Interviewer: The target is Janus/ocnus family ocnus, from Diptera: MVDAKLDALETVNIDEGRFKYILIKVYGKEQTDGTEPSKLIVRGFTRSGFHSDIYDEVTELLQPLGLDSECLGGGKIEHRPDLKHIRIFSYSQGFGKADHYEARKLLLTKYPDYKIEVSDSDAY

The starting nanobody, numbered sequentially, is: QVQLQESGGGLVQAGGSLRLSCAASGRTLSLQTMGWFRQAPGKEREFVATIRRRSGSTYYTDSVKGRFTISRDNAKNTVYLQMNSLKPDDTAVYYCAASSGLRLDSVDGEGRIYWGQGTQVTVSS

Here is the predicted structure of the unmutated complex.
């Protein structure tokens, strides 16, 4: 089952540099068989002071598309495109720690030639 | 901005029931958790119940378990607190709360908690 608005939504949208990120599950329109399609997305921007600022921005974008969502946690990303390197670490105090290995899997869909490391500690 | 409006408070005899409502308006799509706190005269505000918007998972303080039920209507951005078997100790101002976070406790710099203005519940002996 395909939801066109859900399918068109970018899986990964992140800046360069070091910034907070969140992992979001986005839900499409319920299908006739009662199932609800969903997609995981990664968002993170240098402009965002708090993890909640990212989620506020994303939900404003999702509203006209009619797409509901859940924030599944957060962390930080260091994105060095000059080195083709991404590091995923830390957590969100308000949303909790994201599954950084799930985030890595999603990031590889956009950056398949990168080295993407997870620093899976409890340090903020 | 999110605005929360409580309703349904009042005076009731011990053993009676009341149903509180809290409607959220404004930028509600990022809200993940809603719930209720209460504050009796001369006491600190205390947690009563919370519900996760999407999953429907609920949590209660021990003194209300089995007597109070929190529920939601996501289409109306509204949560309810059904209060049964009310006791004089339940007398308080009841406050609705909402957050984009997963808990209704403030964490330094990461979460926002929105509060309603409160609705009085008075339980007479």
């Amino acid at each position: 089952m395909v939801d066109a608005k859900l399918d068109a939504l970018e899986t990964v949208n992140i800046d360069e540099g070091r910034f907070k990120y969140i992992l979001i599950k986005v839900y499409g329109k319920e299908q006739t068989d009662g199932t609800e399609p969903s997609k995981l997305i990664v968002r993170g921007f240098t402009r965002s002071g708090f993890h909640s600022d990212i989620y506020d921005e994303v939900t404003e974008l999702l509203q006209p598309l009619g797409l509901d969502s859940e924030c599944l946690g957060g962390g930080k990303i260091e994105h060095r495109p000059d080195l083709k390197h991404i590091r995923i670490f830390s957590y969100s105090q308000g949303f909790g720690k994201a599954d950084h290995y799930e985030a890595r899997k999603l990031l590889l869909t956009k950056y398949p030639d990168y080295k993407i490391e997870v620093s899976d500690s409890d340090a903020y | 901005q999110v605005q929360l409006q409580e309703s349904g408070g009042g005076l009731v005899q011990a053993g009676g029931s009341l149903r509180l409502s809290c409607a959220a308006s404004g930028r509600t799509l990022s809200l993940q958790t809603m719930g209720w706190f209460r504050q009796a005269p001369g006491k600190e505000r205390e947690f009563v119940a919370t519900i996760r918007r999407r999953s429907g998972s609920t949590y209660y303080t021990d003194s209300v378990k089995g007597r109070f039920t929190i529920s939601r209507d996501n289409a109306k951005n509204t949560v309810y607190l059904q209060m049964n078997s009310l006791k004089p100790d339940d007398t308080a101002v009841y406050y609705c709360a909402a957050s984009s976070g997963l808990r209704l406790d403030s964490v330094d710099g990461e979460g926002r908690i929105y509060w309603g203005q409160g609705t009085q519940v008075t339980v007479s002996s």

Designer: All structures and binding effects here are computed and would need confirming by experiment.

Interviewer: Binder Q32 contacts target Y55 and C71's backbone, while binder L102 contacts target G94 and F95. Does Q32N/L102F enhance binding?

Designer: No, predicted binding is greatly diminished. N32 hydrogen-bonds to Y55 but seems too short to reach C71, and F102 loses the backbone bond to G94.

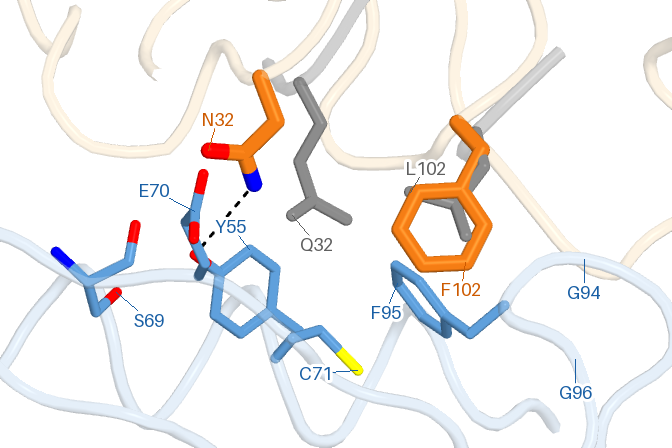
Q32N/L102F near target Y55, C71 and F95, with old side chains gray, new ones orange and target residues blue. The close-ups each come from a single predicted structure, whose polar contacts are dashed; some don't hold up in repeat predictions, and the text doesn't count them.

Interviewer: Binder V107 has no stable contact, and G109 grazes target F50. Is binding preserved, improved or reduced following V107P/G109P?

Designer: Preserved, in the model. P109 meets target Q93 without evident benefit, so the starting design remains our template.

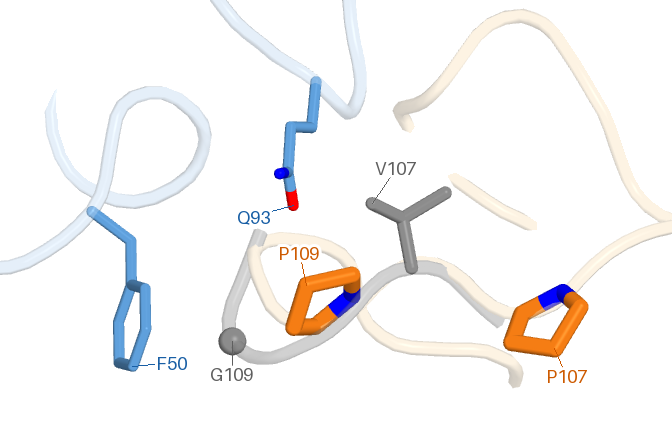
V107P/G109P near target F50 and Q93.

Interviewer: Binder R52 also lacks a steady partner. Would R52H/G109P make a poorer binder?

Designer: No, it is predicted to be about as good. H52 meets target E70 and P109 target Q93, but neither substitution is kept.

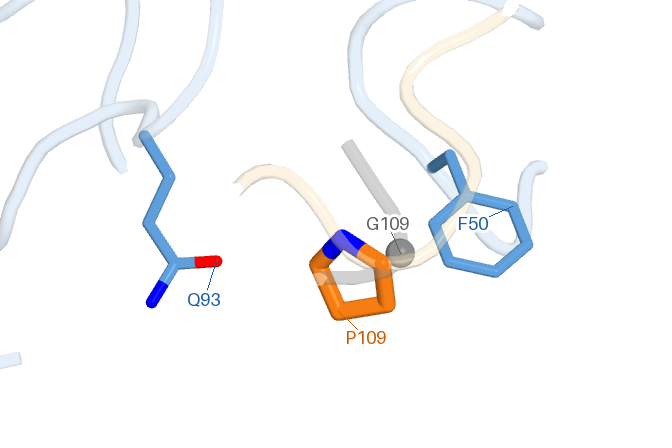
G109P beside target F50 and Q93.

Interviewer: Binder L29 rests against target Q63, and G101 brushes target G94 and F95. Does L29I/G101D enhance binding?

Designer: No, expected binding falls sharply. No reliable pose emerges, so contacts cannot explain it, though aspartate might not fit where glycine does.

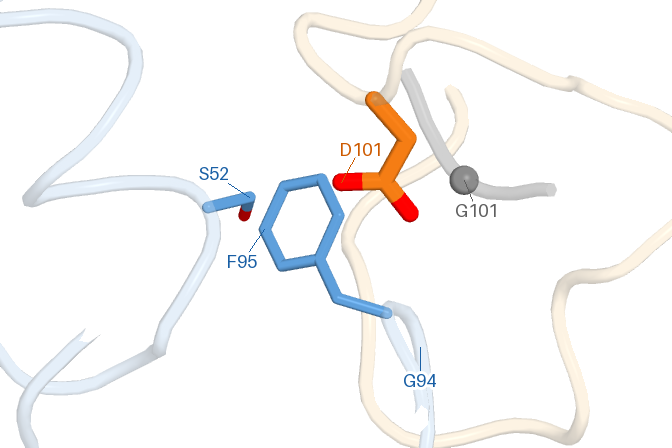
G101D near target S52, G94 and F95.

Interviewer: Binder S100 touches target F95, while E110 forms a salt bridge with target K20 and hydrogen bonds with target H51, S52 and Y124. How does binding fare following S100F/E110S?

Designer: Greatly reduced, by prediction. F100 meets target Y55, S110 meets target F50, and the pose shifts, losing bonds to target C71 and G94. Phenylalanine's bulk may contribute.

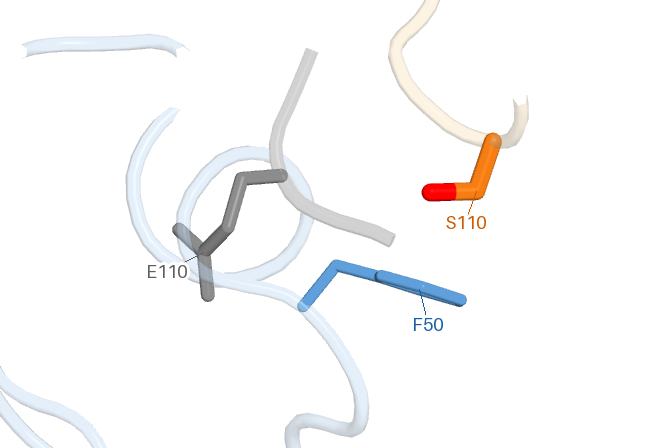
E110S near target F50, with the old binder laid onto the new pose.

Interviewer: Binder G111 has no lasting contact. Suppose G109P/G111M were present. Would the binder be poorer?

Designer: No, it is predicted to be better, and becomes the template. M111 nestles against target S52, G94 and F95. Since both earlier G109P pairs were neutral, this added packing probably explains the gain.

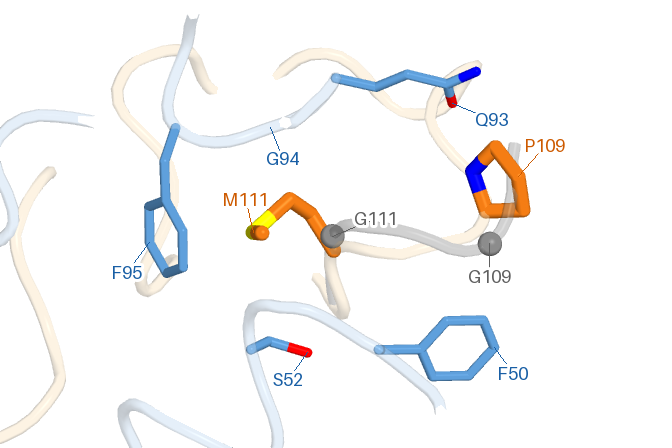
G109P/G111M near target S52, Q93, G94 and F95.

Interviewer: Binder R27 pairs with target E60, while S30 touches target Y55 and T59 and hydrogen-bonds to target D56. Does R27F/S30F enhance binding?

Designer: No, modelled binding is essentially unaltered, and the template stays. F27 lies against target T59, E60 and Q63, and F30 against Y55 and T59, perhaps offsetting the lost polar bonds.

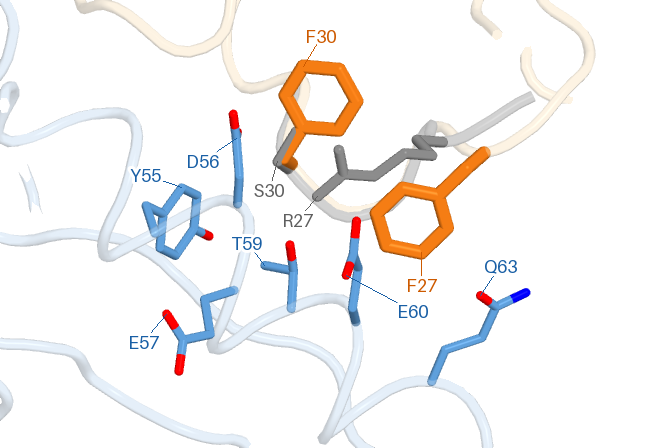
R27F/S30F along target Y55, D56, T59, E60 and Q63.

Interviewer: Binder R54 forms salt bridges with target E36 and D68 and leans on target Y27 and E70. Is binding preserved following R54S/L102S, which also replaces the leucine against target F95?

Designer: Computed binding is greatly reduced, with no dependable pose. Losing a positive charge beside that acidic patch is a plausible cause, though either substitution could contribute.

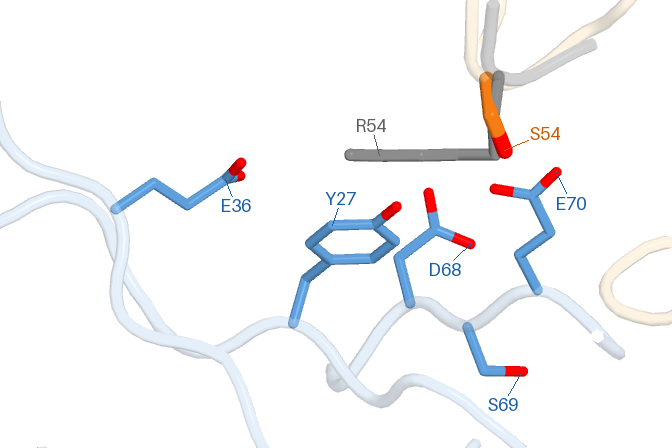
R54S near target Y27, E36, D68 and E70.

Interviewer: Binder D108 touches target Q93 and bonds to target G94's backbone. Would S30G/D108H, which also removes the serine facing target D56, make a poorer binder?

Designer: Yes, a poorer one in the model. H108 keeps only the Q93 contact, G30 loses the D56 bond, and binder L102's backbone bond disappears, suggesting both loops loosen.

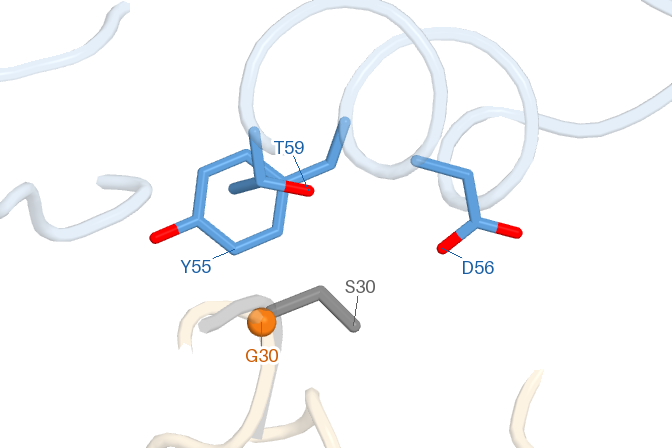
S30G beside target Y55, D56 and T59.

Interviewer: Binder R53 bonds to target D68 and S69, and M111 sits against target S52, G94 and F95. Does R53L/M111F enhance binding?

Designer: No, predicted binding drops steeply. F111 keeps methionine's partners while L53 disengages, making arginine's lost salt bridge and hydrogen bond the likelier cause.

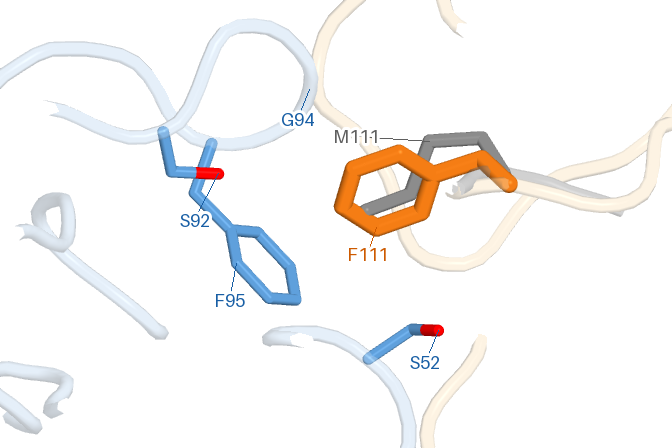
M111F against target S52, G94 and F95.

Interviewer: R27G/D108R replaces the partners of target E60 and Q93. Is binding preserved, improved or reduced?

Designer: Greatly reduced, by prediction. Neither new residue holds a contact. Glycine cannot form the salt bridge, and arginine may be too long for aspartate's place.

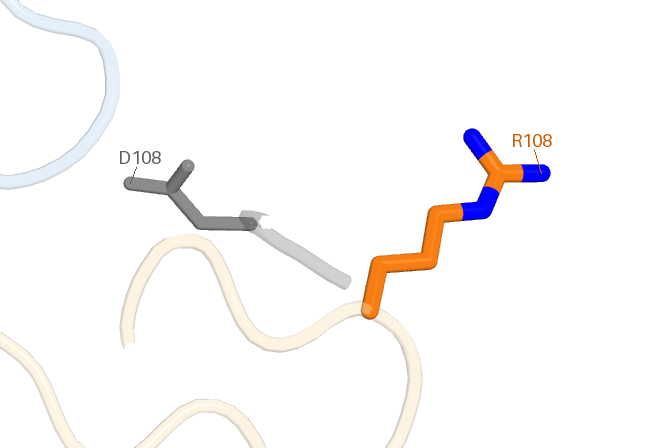
D108R, with the old binder laid onto the new pose and no target residue close enough to draw.

Interviewer: Suppose S30K/E110T were present, changing the partners of target D56 and K20. Would the binder be poorer?

Designer: No, it is expected to be better, and becomes the template. K30 forms a salt bridge with D56. T110 retains target F50 and S52 but gives up target K20, H51 and Y124. The new charge pair may outweigh those losses.

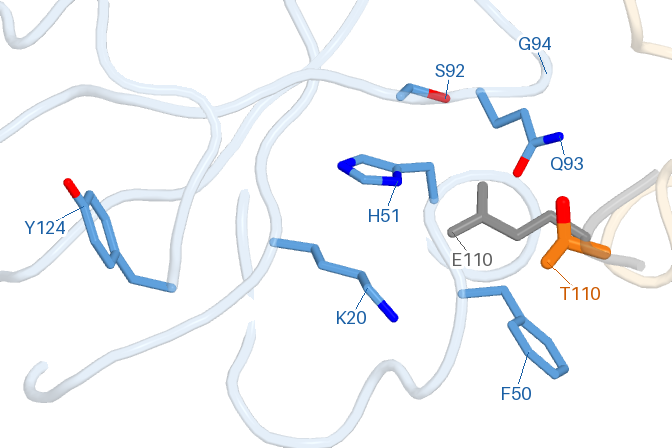
E110T near target K20, F50, H51 and Y124.

Interviewer: L29A/L102E replaces the leucines against target Q63 and F95. Is binding enhanced?

Designer: No, computed binding is essentially unaltered, so neither is kept. A29 skims target Y55 and T59. E102 preserves the F95 contact and the backbone bond to target G94, which may matter more than leucine itself.

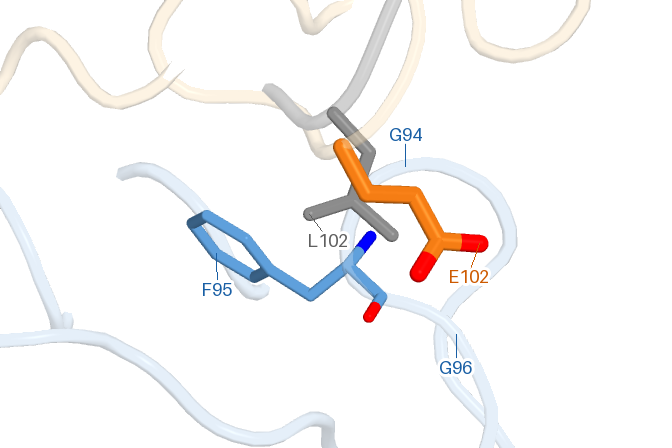
L102E beside target G94, F95 and G96.

Interviewer: How does binding fare following L29A/V107T, which trims that same partner of target Q63 and replaces a valine without stable contacts?

Designer: Improved, in the model, giving a new template. A29 only grazes the target, T107 stays unengaged, and binder D108 switches its hydrogen bond from target G94 to Q93. The contacts don't clearly explain the gain.

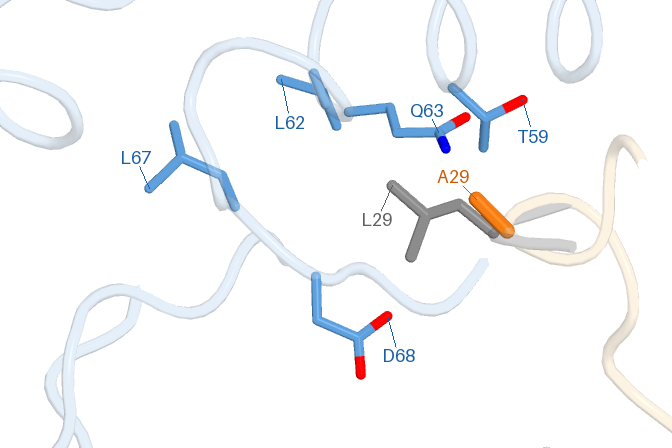
L29A near target T59, L62 and Q63.

Interviewer: R54N/S100N changes the arginine at the target's acidic patch and the serine on target F95. Would that make a poorer binder?

Designer: Yes, far poorer, by prediction. In a different pose, N54 lies against target Q63 and G66 through D68, while N100 has no steady partner. Losing arginine's salt bridges may unseat the binder.

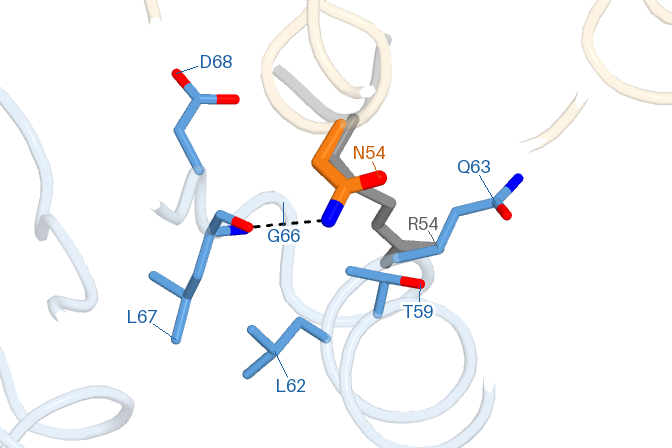
R54N near target Q63, L67 and D68, with the old binder laid onto the new pose.

Interviewer: Binder K30 pairs with target D56, and M111 covers target S52, G94 and F95. Does K30S/M111S enhance binding?

Designer: No, modelled binding is greatly diminished. S30 trades the salt bridge for a hydrogen bond, and S111 merely brushes G94. Both losses probably matter.

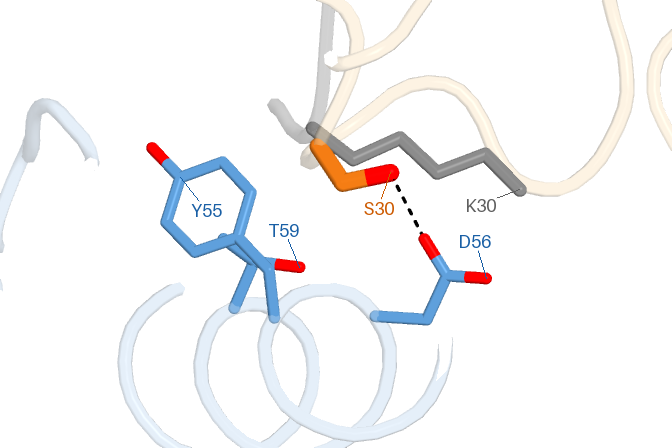
K30S beside target Y55, D56 and T59.

Interviewer: Binder A29 skims target Y55, T59 and Q63, and R54 bridges target E36 and D68. Is binding preserved following A29H/R54I?

Designer: Predicted binding is greatly reduced, and no trustworthy pose emerges. Isoleucine cannot pair with those acids, though histidine might also crowd the target's helix.

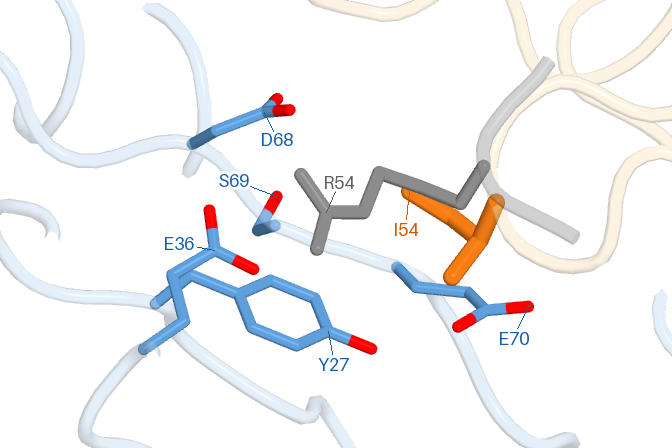
R54I near target Y27, E36, D68 and E70, with the variant laid onto the earlier pose.

Interviewer: Suppose A29T/M111L replaced that alanine and the methionine on target S52, G94 and F95. Would the binder be poorer?

Designer: Yes, far poorer in the model. T29 keeps alanine's light contacts, but L111 reaches only G94, and binder D108 loses its bond to target Q93. Branched leucine may lack methionine's reach.

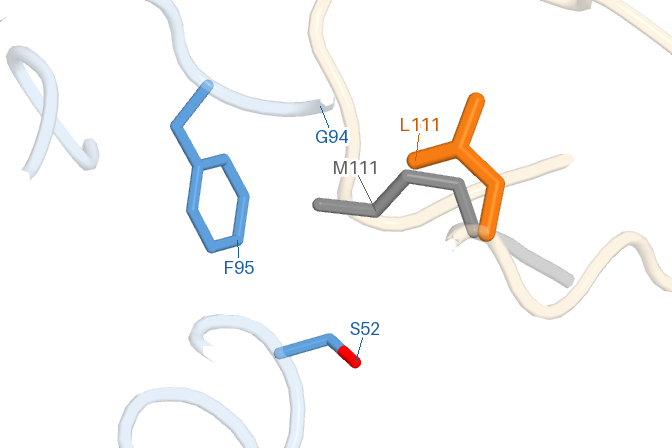
M111L near target S52, G94 and F95.

Interviewer: Which design is best overall?

Designer: The template carrying L29A/S30K/V107T/G109P/E110T/G111M, predicted to bind far better than the start, with a confidently modelled interface: QVQLQESGGGLVQAGGSLRLSCAASGRTAKLQTMGWFRQAPGKEREFVATIRRRSGSTYYTDSVKGRFTISRDNAKNTVYLQMNSLKPDDTAVYYCAASSGLRLDSTDPTMRIYWGQGTQVTVSS

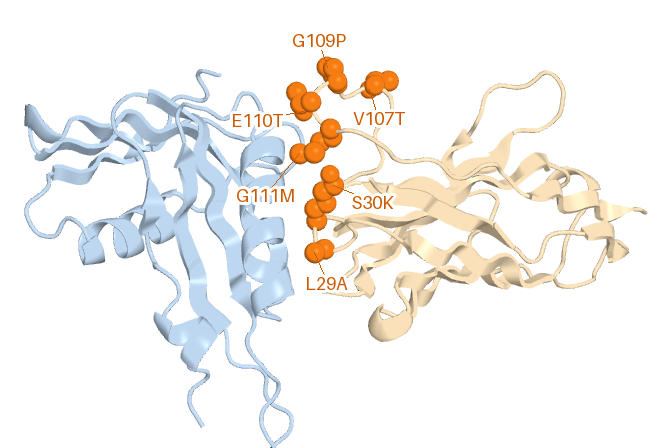
The final complex, with the target pale blue, the binder pale orange and substituted side chains as orange spheres.

Interviewer: What does this target want from a binder?

Designer: The predictions favor positive side chains facing its acids: CDR1 residues R27 and K30 against target E60 and D56, and CDR2 residues R52, R53 and R54 against target E70, D68 and E36. Binder Q32 adds a bond to target C71's backbone.

In CDR3, they favor a long, flexible hydrophobic residue, M111, against target S52, G94 and F95. Binder S100, D108 and the backbone at 102 hold the target's Q93 to F95 loop, while small residues suffice at binder positions 29 and 110.

They argue against removing binder R53 or R54, shortening 32 or 111, enlarging 100, 101 or 108, or putting phenylalanine or serine at 102. Because the substitutions come in pairs, each single-position preference remains an inference.